# Editing a minibinder against shikimate kinase

The target is bacterial shikimate kinase: MRIYLIGFMCSGKSTVGSLLSRSLNIPFYDVDEEVQKREGLSIPQIFEKKGEAYFRKLEFEVLKDLSEKENVVISTGGGLGANEEALNFMKSRGTTVFIDIPFEVFLERCKDSKERPLLKRPLDEIKNLFEERRKIYSKADIKVKGEKPPEEVVKEILLSLEGNALGG

Starting minibinder: QKKSYNTLEIEYEKEVNFEEVIDFAKFVKKIFPNISLTFYKDKEGYPVVIVEGEYDKSRVLEFILENQEQFFKEYRNR

Predicted starting complex, target first:
């Protein structure tokens, strides 16, 4: 059973991924964290020292390596989940779950992060990017409402997995 | 999106450190070397970065949104 969590930054992918992992008793991995572990560098350091092309290649290689595990929950960064080649790969290897949130919830949750610099502008362009990414994320097998408490999001995912297993 | 001449104006909240904003913008230029940068605080004290040049606007904005938090976190831990 391979489950892939995709969606925007601040959608709760890591929190939901950890809880889902405990409920299913299977391991959880975040692609960006695994990239950093493999390199011994932070993502900004990888960009600076080795470049964007190197990072994007490594990011997809890590996704492929994690996908060799039979039972796993994998979360991706917002960019990888919006890459159509990567999304098609994930759909071929397991079940993709889009944790969707309204744009207003995205702004509110990202604003509450102490470590995230608060952008006042350009909100229109951020919204355009958000809506373009949503079109790609919406190609996932399952879409859940990420604005709910994480425990309820996990319940919605589990119910949807059960429904898909019954196939219809 | 395809490259075209763009002007992207990024405004931060007042509490965001201006030196961190400048250093991050310079880092963005290392990744996208054909951009030009202008930095200032406006009348109200908000840090502003203007990103000008021939670049893919969506790609640069995506990079900023995805990498900004980790970069500032590392900067503050120096």
């Amino acid at each position: 059973m391979r489950i892939y969590l995709i969606g925007f930054m601040c959608s709760g992918k890591s929190t939901v991924g950890s809880l889902l992992s405990r409920s299913l008793n299977i391991p959880f991995y975040d692609v960006d964290e695994e990239v950093q572990k493999r390199e011994g560098l932070s993502i900004p350091q990888i960009f600076e020292k080795k470049g964007e092309a190197y990072f994007r290649k490594l990011e997809f290689e890590v996704l492929k390596d994690l996908s060799e595990k039979e039972n796993v929950v994998i979360s991706t960064g917002g960019g990888l989940g919006a890459n159509e080649e990567a999304l098609n790969f994930m759909k071929s290897r397991g079940t993709t779950v889009f944790i969707d949130i309204p744009f207003e919830v995205f702004l509110e949750r990202c604003k509450d992060s102490k470590e995230r610099p608060l952008l006042k502008r350009p909100l229109d362009e951020i919204k355009n990017l958000f809506e373009e990414r949503r079109k790609i994320y919406s190609k996932a097998d399952i879409k859940v409402k990420g604005e709910k408490p994480p425990e309820e999001v996990v319940k919605e995912i589990l119910l949807s997995l059960e429904g898909n297993a019954l196939g219809g | 999106q395809k490259k075209s001449y763009n002007t992207l104006e990024i405004e931060y909240e007042k509490e965001v450190n201006f030196e961190e904003v400048i250093d991050f913008a310079k880092f963005v230029k290392k990744i996208f070397p054909n951009i030009s940068l202008t930095f200032y605080k406006d009348k109200e004290g908000y840090p502003v970065v203007i990103v000008e040049g021939e670049y893919d606007k969506s790609r640069v904005l995506e990079f900023i949104l995805e990498n900004q938090e980790q970069f500032f976190k590392e900067y503050r831990n120096r």

All structures and outcomes here are computed predictions, and none comes from a measurement.

## E66L and Q68E

With E66L and Q68E in the binder's second helix, predicted affinity rises, and this candidate becomes the current lead. Glu66 forms salt bridges with target Arg56 and Arg133, whereas Leu66 settles against the hydrophobic Ile43, Phe47 and Phe55. Glu68 keeps the glutamine's contact with target Pro117 and adds Leu119. Burying leucine may outweigh the lost charge pairs, but either edit could contribute.

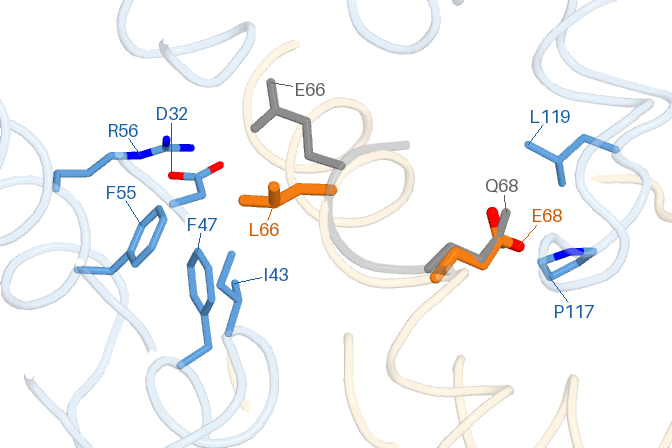
E66L and Q68E near target Ile43, Phe47, Phe55 and Pro117, with old side chains gray, new ones orange and target residues blue. These views use one predicted model apiece and draw its polar contacts as dashes; some don't hold up in repeat predictions, and the text doesn't count them.

## R59K and L66E

The second-helix pair R59K and L66E is disfavored by the calculation. Lys59 preserves the arginine's salt bridge to target Glu52. Glu66 regains target Arg56 and Arg133 but gives up the hydrophobic patch, which seems the likelier cost.

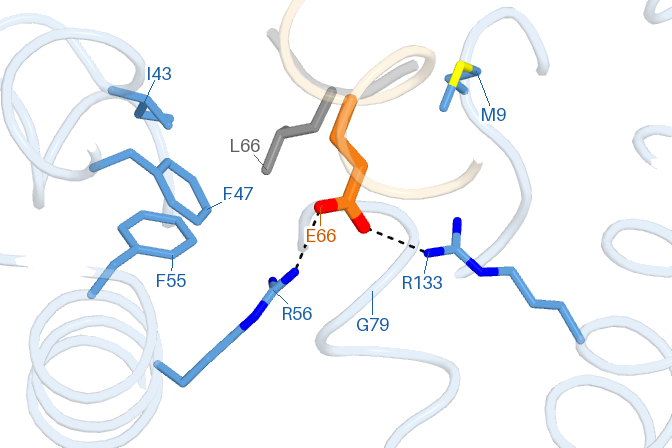
L66E among target Ile43, Phe47, Phe55, Arg56 and Arg133.

## I31L

Predicted affinity falls with I31L in the first helix, so Ile31 stays. Both isomers rest against target Phe47, and the contacts do not explain the difference.

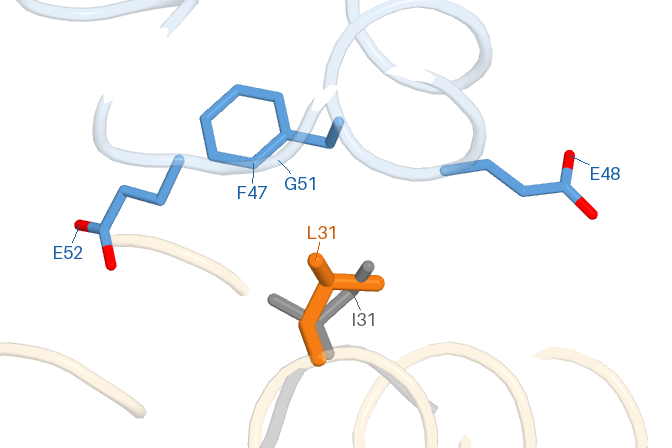
I31L beside target Phe47, Glu48, Gly51 and Glu52.

## V16F

V16F, in the loop after the first strand, improves the modelled interface and is carried forward. Valine reaches only target Pro117, while the larger ring also meets Lys114 and Glu115. Broader coverage of this target loop plausibly accounts for the gain, even though binder Glu11 loses its backbone hydrogen bonds to target Lys120 and Arg121.

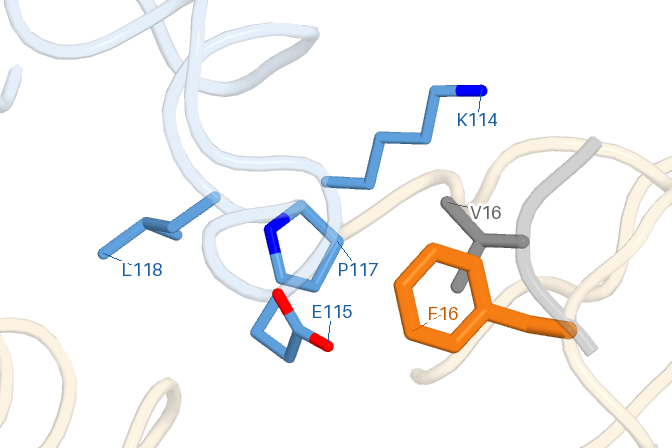
V16F with target Lys114, Glu115, Pro117 and Leu118.

## L66E and E68Q

Restoring the starting residues through L66E and E68Q makes the candidate far less likely to bind, by the model. Glu66 trades leucine's hydrophobic contacts for a salt bridge to target Arg133 and a hydrogen bond to the Gly79 backbone. In the current lead, Glu68 lies along target Arg116, Pro117 and Leu118 and hydrogen-bonds to the Leu118 backbone; Gln68 bonds only to the Pro117 backbone. Both losses may matter.

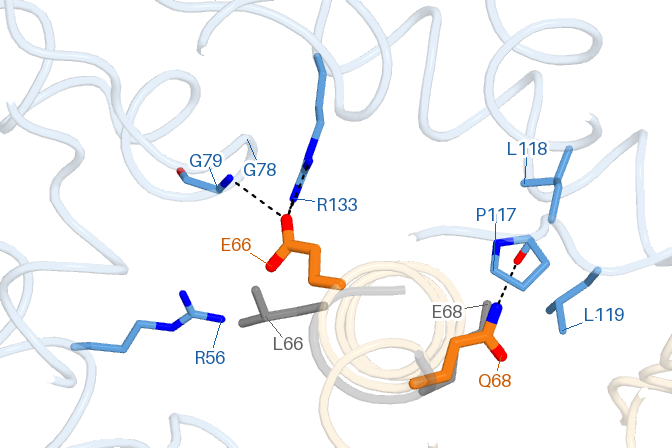
L66E and E68Q near target Gly79, Pro117, Leu118 and Arg133.

## Y12M and F32K

The modelled interface deteriorates sharply with Y12M and F32K. On the first strand, Met12 touches target Pro117 as tyrosine does. In a binder loop, Lys32 turns phenylalanine's glancing contact with target Glu52 into a salt bridge. These contacts offer no clear explanation, though the aromatic rings might help support the binder's own structure.

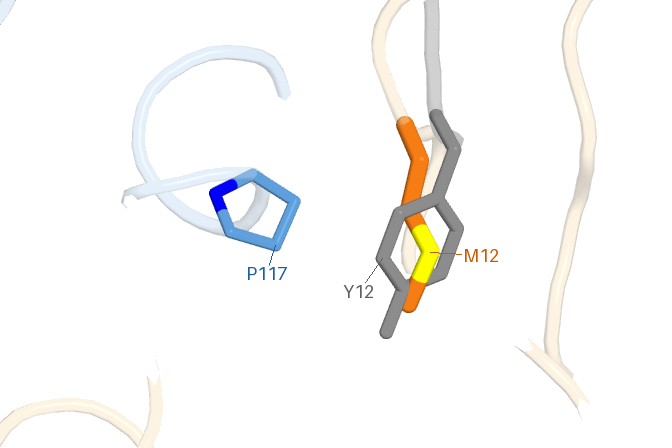
Y12M next to target Pro117.

## L8F and L66E

Combining L8F with L66E greatly decreases predicted affinity. First-strand position 8 switches from target Glu125 to Pro122, and Glu66 leaves the hydrophobic patch for target Arg56 and Arg133. L66E is not tested alone, but its recurrence in disfavored candidates suggests that leucine suits this site better.

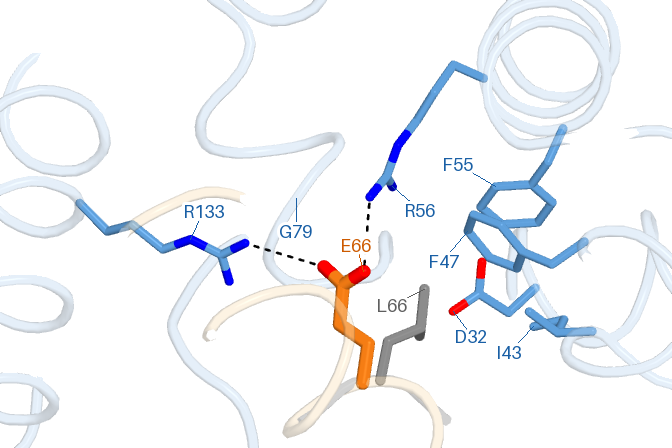
L66E surrounded by target Ile43, Phe47, Phe55, Arg56 and Arg133.

## F72V

The calculation disfavors F72V, late in the second helix. Phe72 covers target Glu115 and Pro117, while valine retains only Glu115. Aromatic rings often stack well against proline, and the shorter side chain appears unable to reach it.

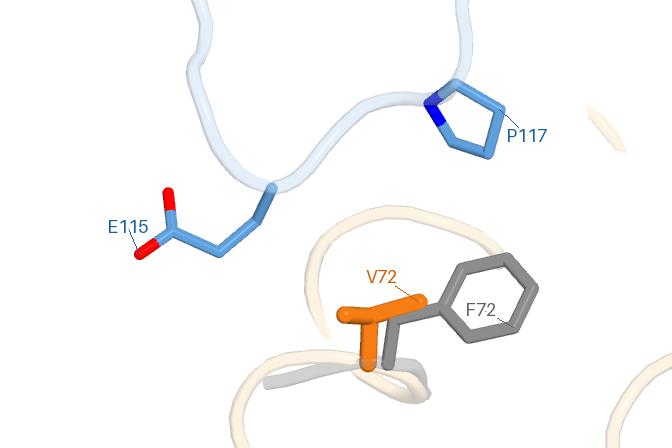
F72V alongside target Glu115 and Pro117.

## E13Y and E68V

E13Y with E68V is less likely to bind, by the model, than the current lead. The binder's loop residue Glu13 forms a salt bridge with target Lys120; tyrosine loses that pairing but spreads across Leu118, Leu119 and Lys120. Val68 only grazes target Pro117 and cannot make glutamate's hydrogen bond to the Leu118 backbone. The added packing may not repay the lost polar interactions.

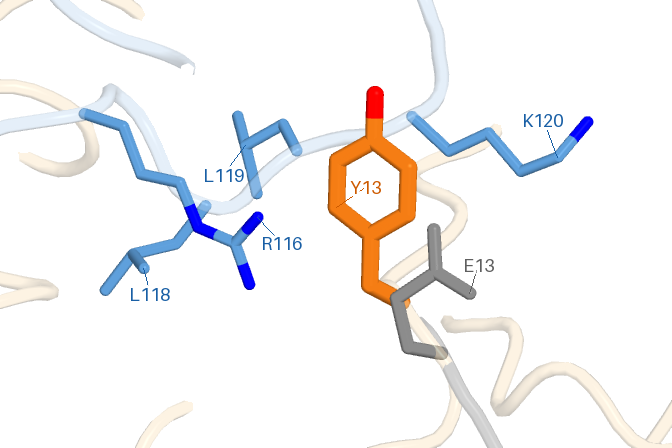
E13Y near target Leu118, Leu119 and Lys120.

## F72K

Predicted affinity falls steeply with F72K. Lysine keeps neither of the ring's contacts, with target Glu115 and Pro117, and binder Tyr12 also loses Pro117. Although it could in principle pair with Glu115, lysine finds no stable partner. Together with the milder loss for valine, this suggests that position 72 needs nonpolar bulk.

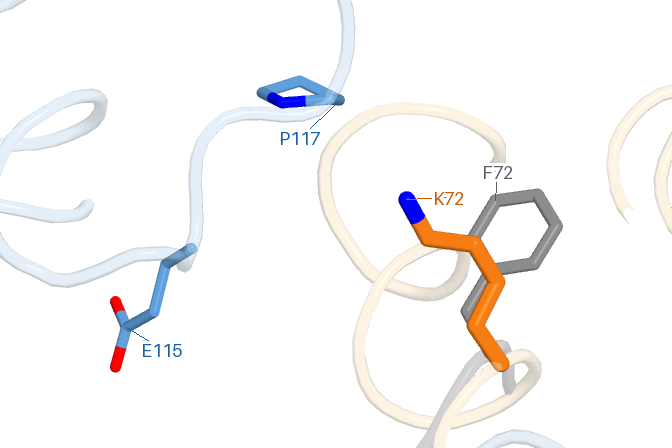
F72K with target Glu115 and Pro117.

## E68Q

On its own, E68Q decreases predicted affinity. Glutamine merely brushes target Pro117, losing glutamate's contacts with Arg116 and Leu118, including the hydrogen bond to the backbone. A carboxylate may be the better acceptor for this loop. The result supports a contribution from Glu68 separate from that of Leu66.

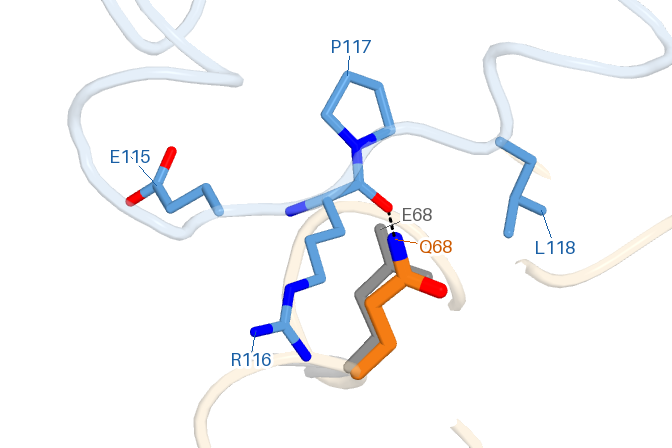
E68Q beside target Arg116, Pro117 and Leu118.

## R59S and E74F

R59S and E74F, toward opposite ends of the second helix, are strongly disfavored by the calculation. The salt bridge from Arg59 to target Glu52 disappears, as does the hydrogen bond from Glu74 to target Ser42. Neither replacement holds a lasting contact. The helix probably loses useful polar anchors, though their shares cannot be separated.

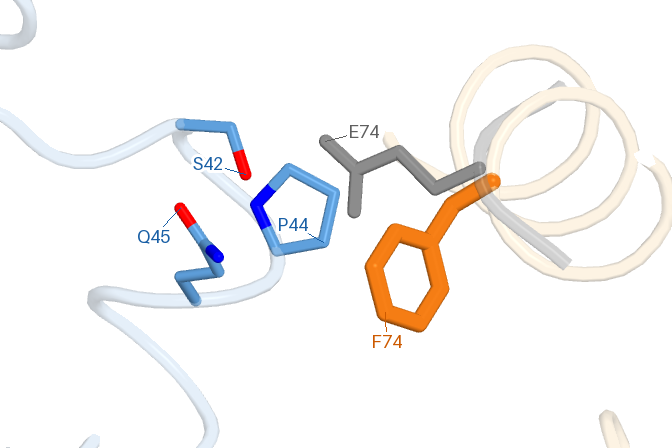
E74F near target Ser42, Pro44 and Gln45.

## F16A and F71N

With F16A and F71N, the modelled interface deteriorates greatly. Ala16 loses the ring's hold on target Lys114, Glu115 and Pro117, and the binder shifts on the target. In the second helix, Phe71 skims target Pro44, while Asn71 skims Ile43 and Pro44. The earlier V16F result points to the missing ring at position 16, but F71N may contribute too.

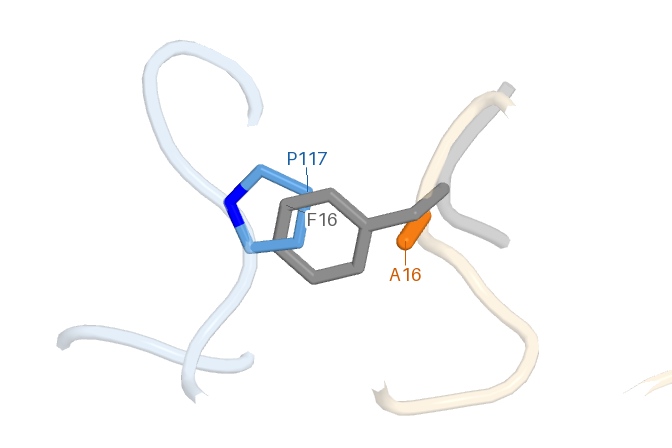
F16A near target Pro117, with the old binder superimposed on the new pose.

## E62G and F71W

Predicted affinity increases with E62G and F71W, and both second-helix edits join the current lead. Gly62 gives up salt bridges to target Arg56 and Arg133, leaving faint contact with Leu129 and Arg133. Trp71 sits against target Pro44, which phenylalanine hardly reaches. The larger ring may supply the gain, or removing glutamate may spare the cost of stripping water from a charge.

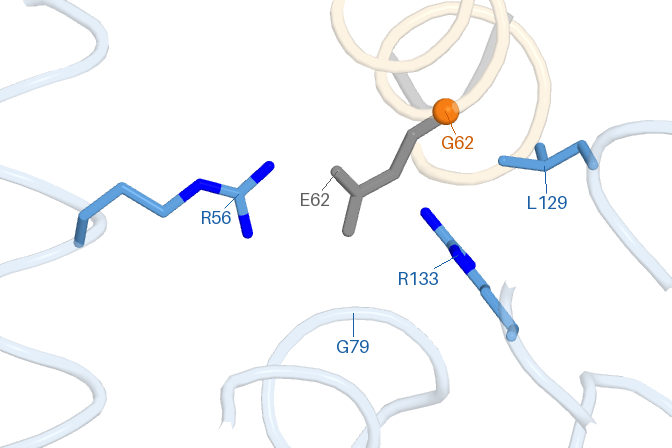
E62G among target Arg56, Gly79, Leu129 and Arg133.

## F27A

F27A, in the first helix, leaves the candidate much less likely to bind, by the model. Phe27 spans target Pro44, Phe47 and Glu48, while alanine holds none of them. The salt bridge from binder Lys30 to target Glu48 also goes. The ring appears to be a major support for this side of the interface.

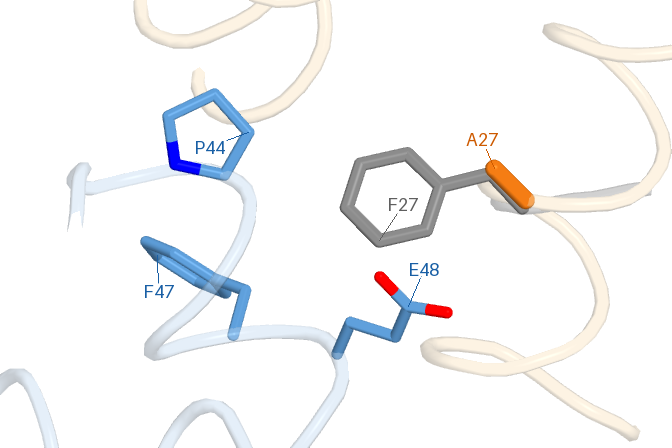
F27A facing target Pro44, Phe47 and Glu48.

## I31W and S58H

The calculation strongly disfavors I31W with S58H. Trp31 keeps isoleucine's contact with target Phe47, hydrogen-bonds to its backbone and extends to Glu48 and Gly51. In the second helix, His58 replaces serine's hydrogen bond to target Glu132 with packing against Asn128, Leu129 and Glu132. Binder Leu8 and Phe32 lose target Pro122 and Glu52, respectively, so the extra bulk may disturb the fit elsewhere.

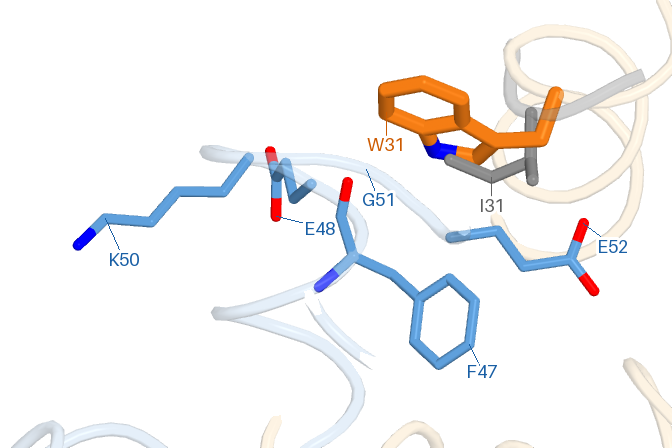
I31W beside target Phe47, Glu48 and Gly51.

## The final design

The best design overall carries V16F, E62G, E66L, Q68E and F71W, and its predicted affinity is far higher than that of the start. Its interface is modelled with confidence.

Final sequence: QKKSYNTLEIEYEKEFNFEEVIDFAKFVKKIFPNISLTFYKDKEGYPVVIVEGEYDKSRVLGFILLNEEQWFKEYRNR

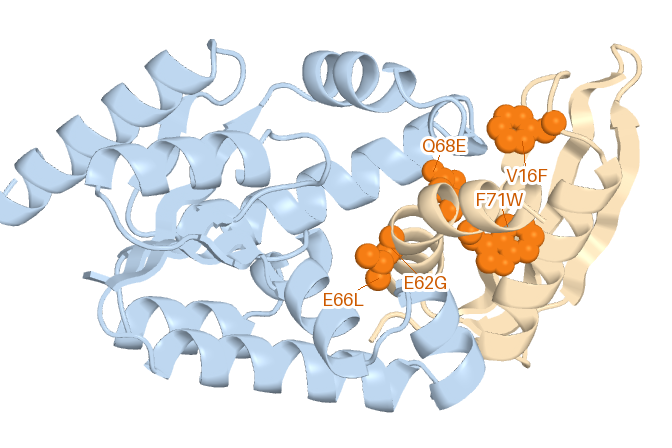
The final complex, with the target pale blue, the binder pale orange and side chains that differ from the start as orange spheres.

## What this target wants from a binder

The predictions favor hydrophobic coverage of the target surface formed by Ile43, Pro44, Phe47 and Phe55. The binder supplies it with an aromatic ring at position 27, isoleucine at 31, leucine at 66 and tryptophan at 71, although the last two are supported only by paired edits. Along the target loop around Pro117, single edits favor phenylalanine at binder positions 16 and 72, and glutamate over glutamine at 68.

Binder Ser58, Arg59 and Glu74 make polar contacts with target Glu132, Glu52 and Ser42, respectively, and seem worth keeping, again on paired evidence. Salt bridges are no guarantee, however: the favored design does without the glutamates at 62 and 66 that pair with target Arg56 and Arg133.

The predictions argue against shrinking the rings at binder positions 16, 27 and 72, placing lysine at 72, or returning glutamate to 66. They also call for caution at position 31, where even leucine is disfavored.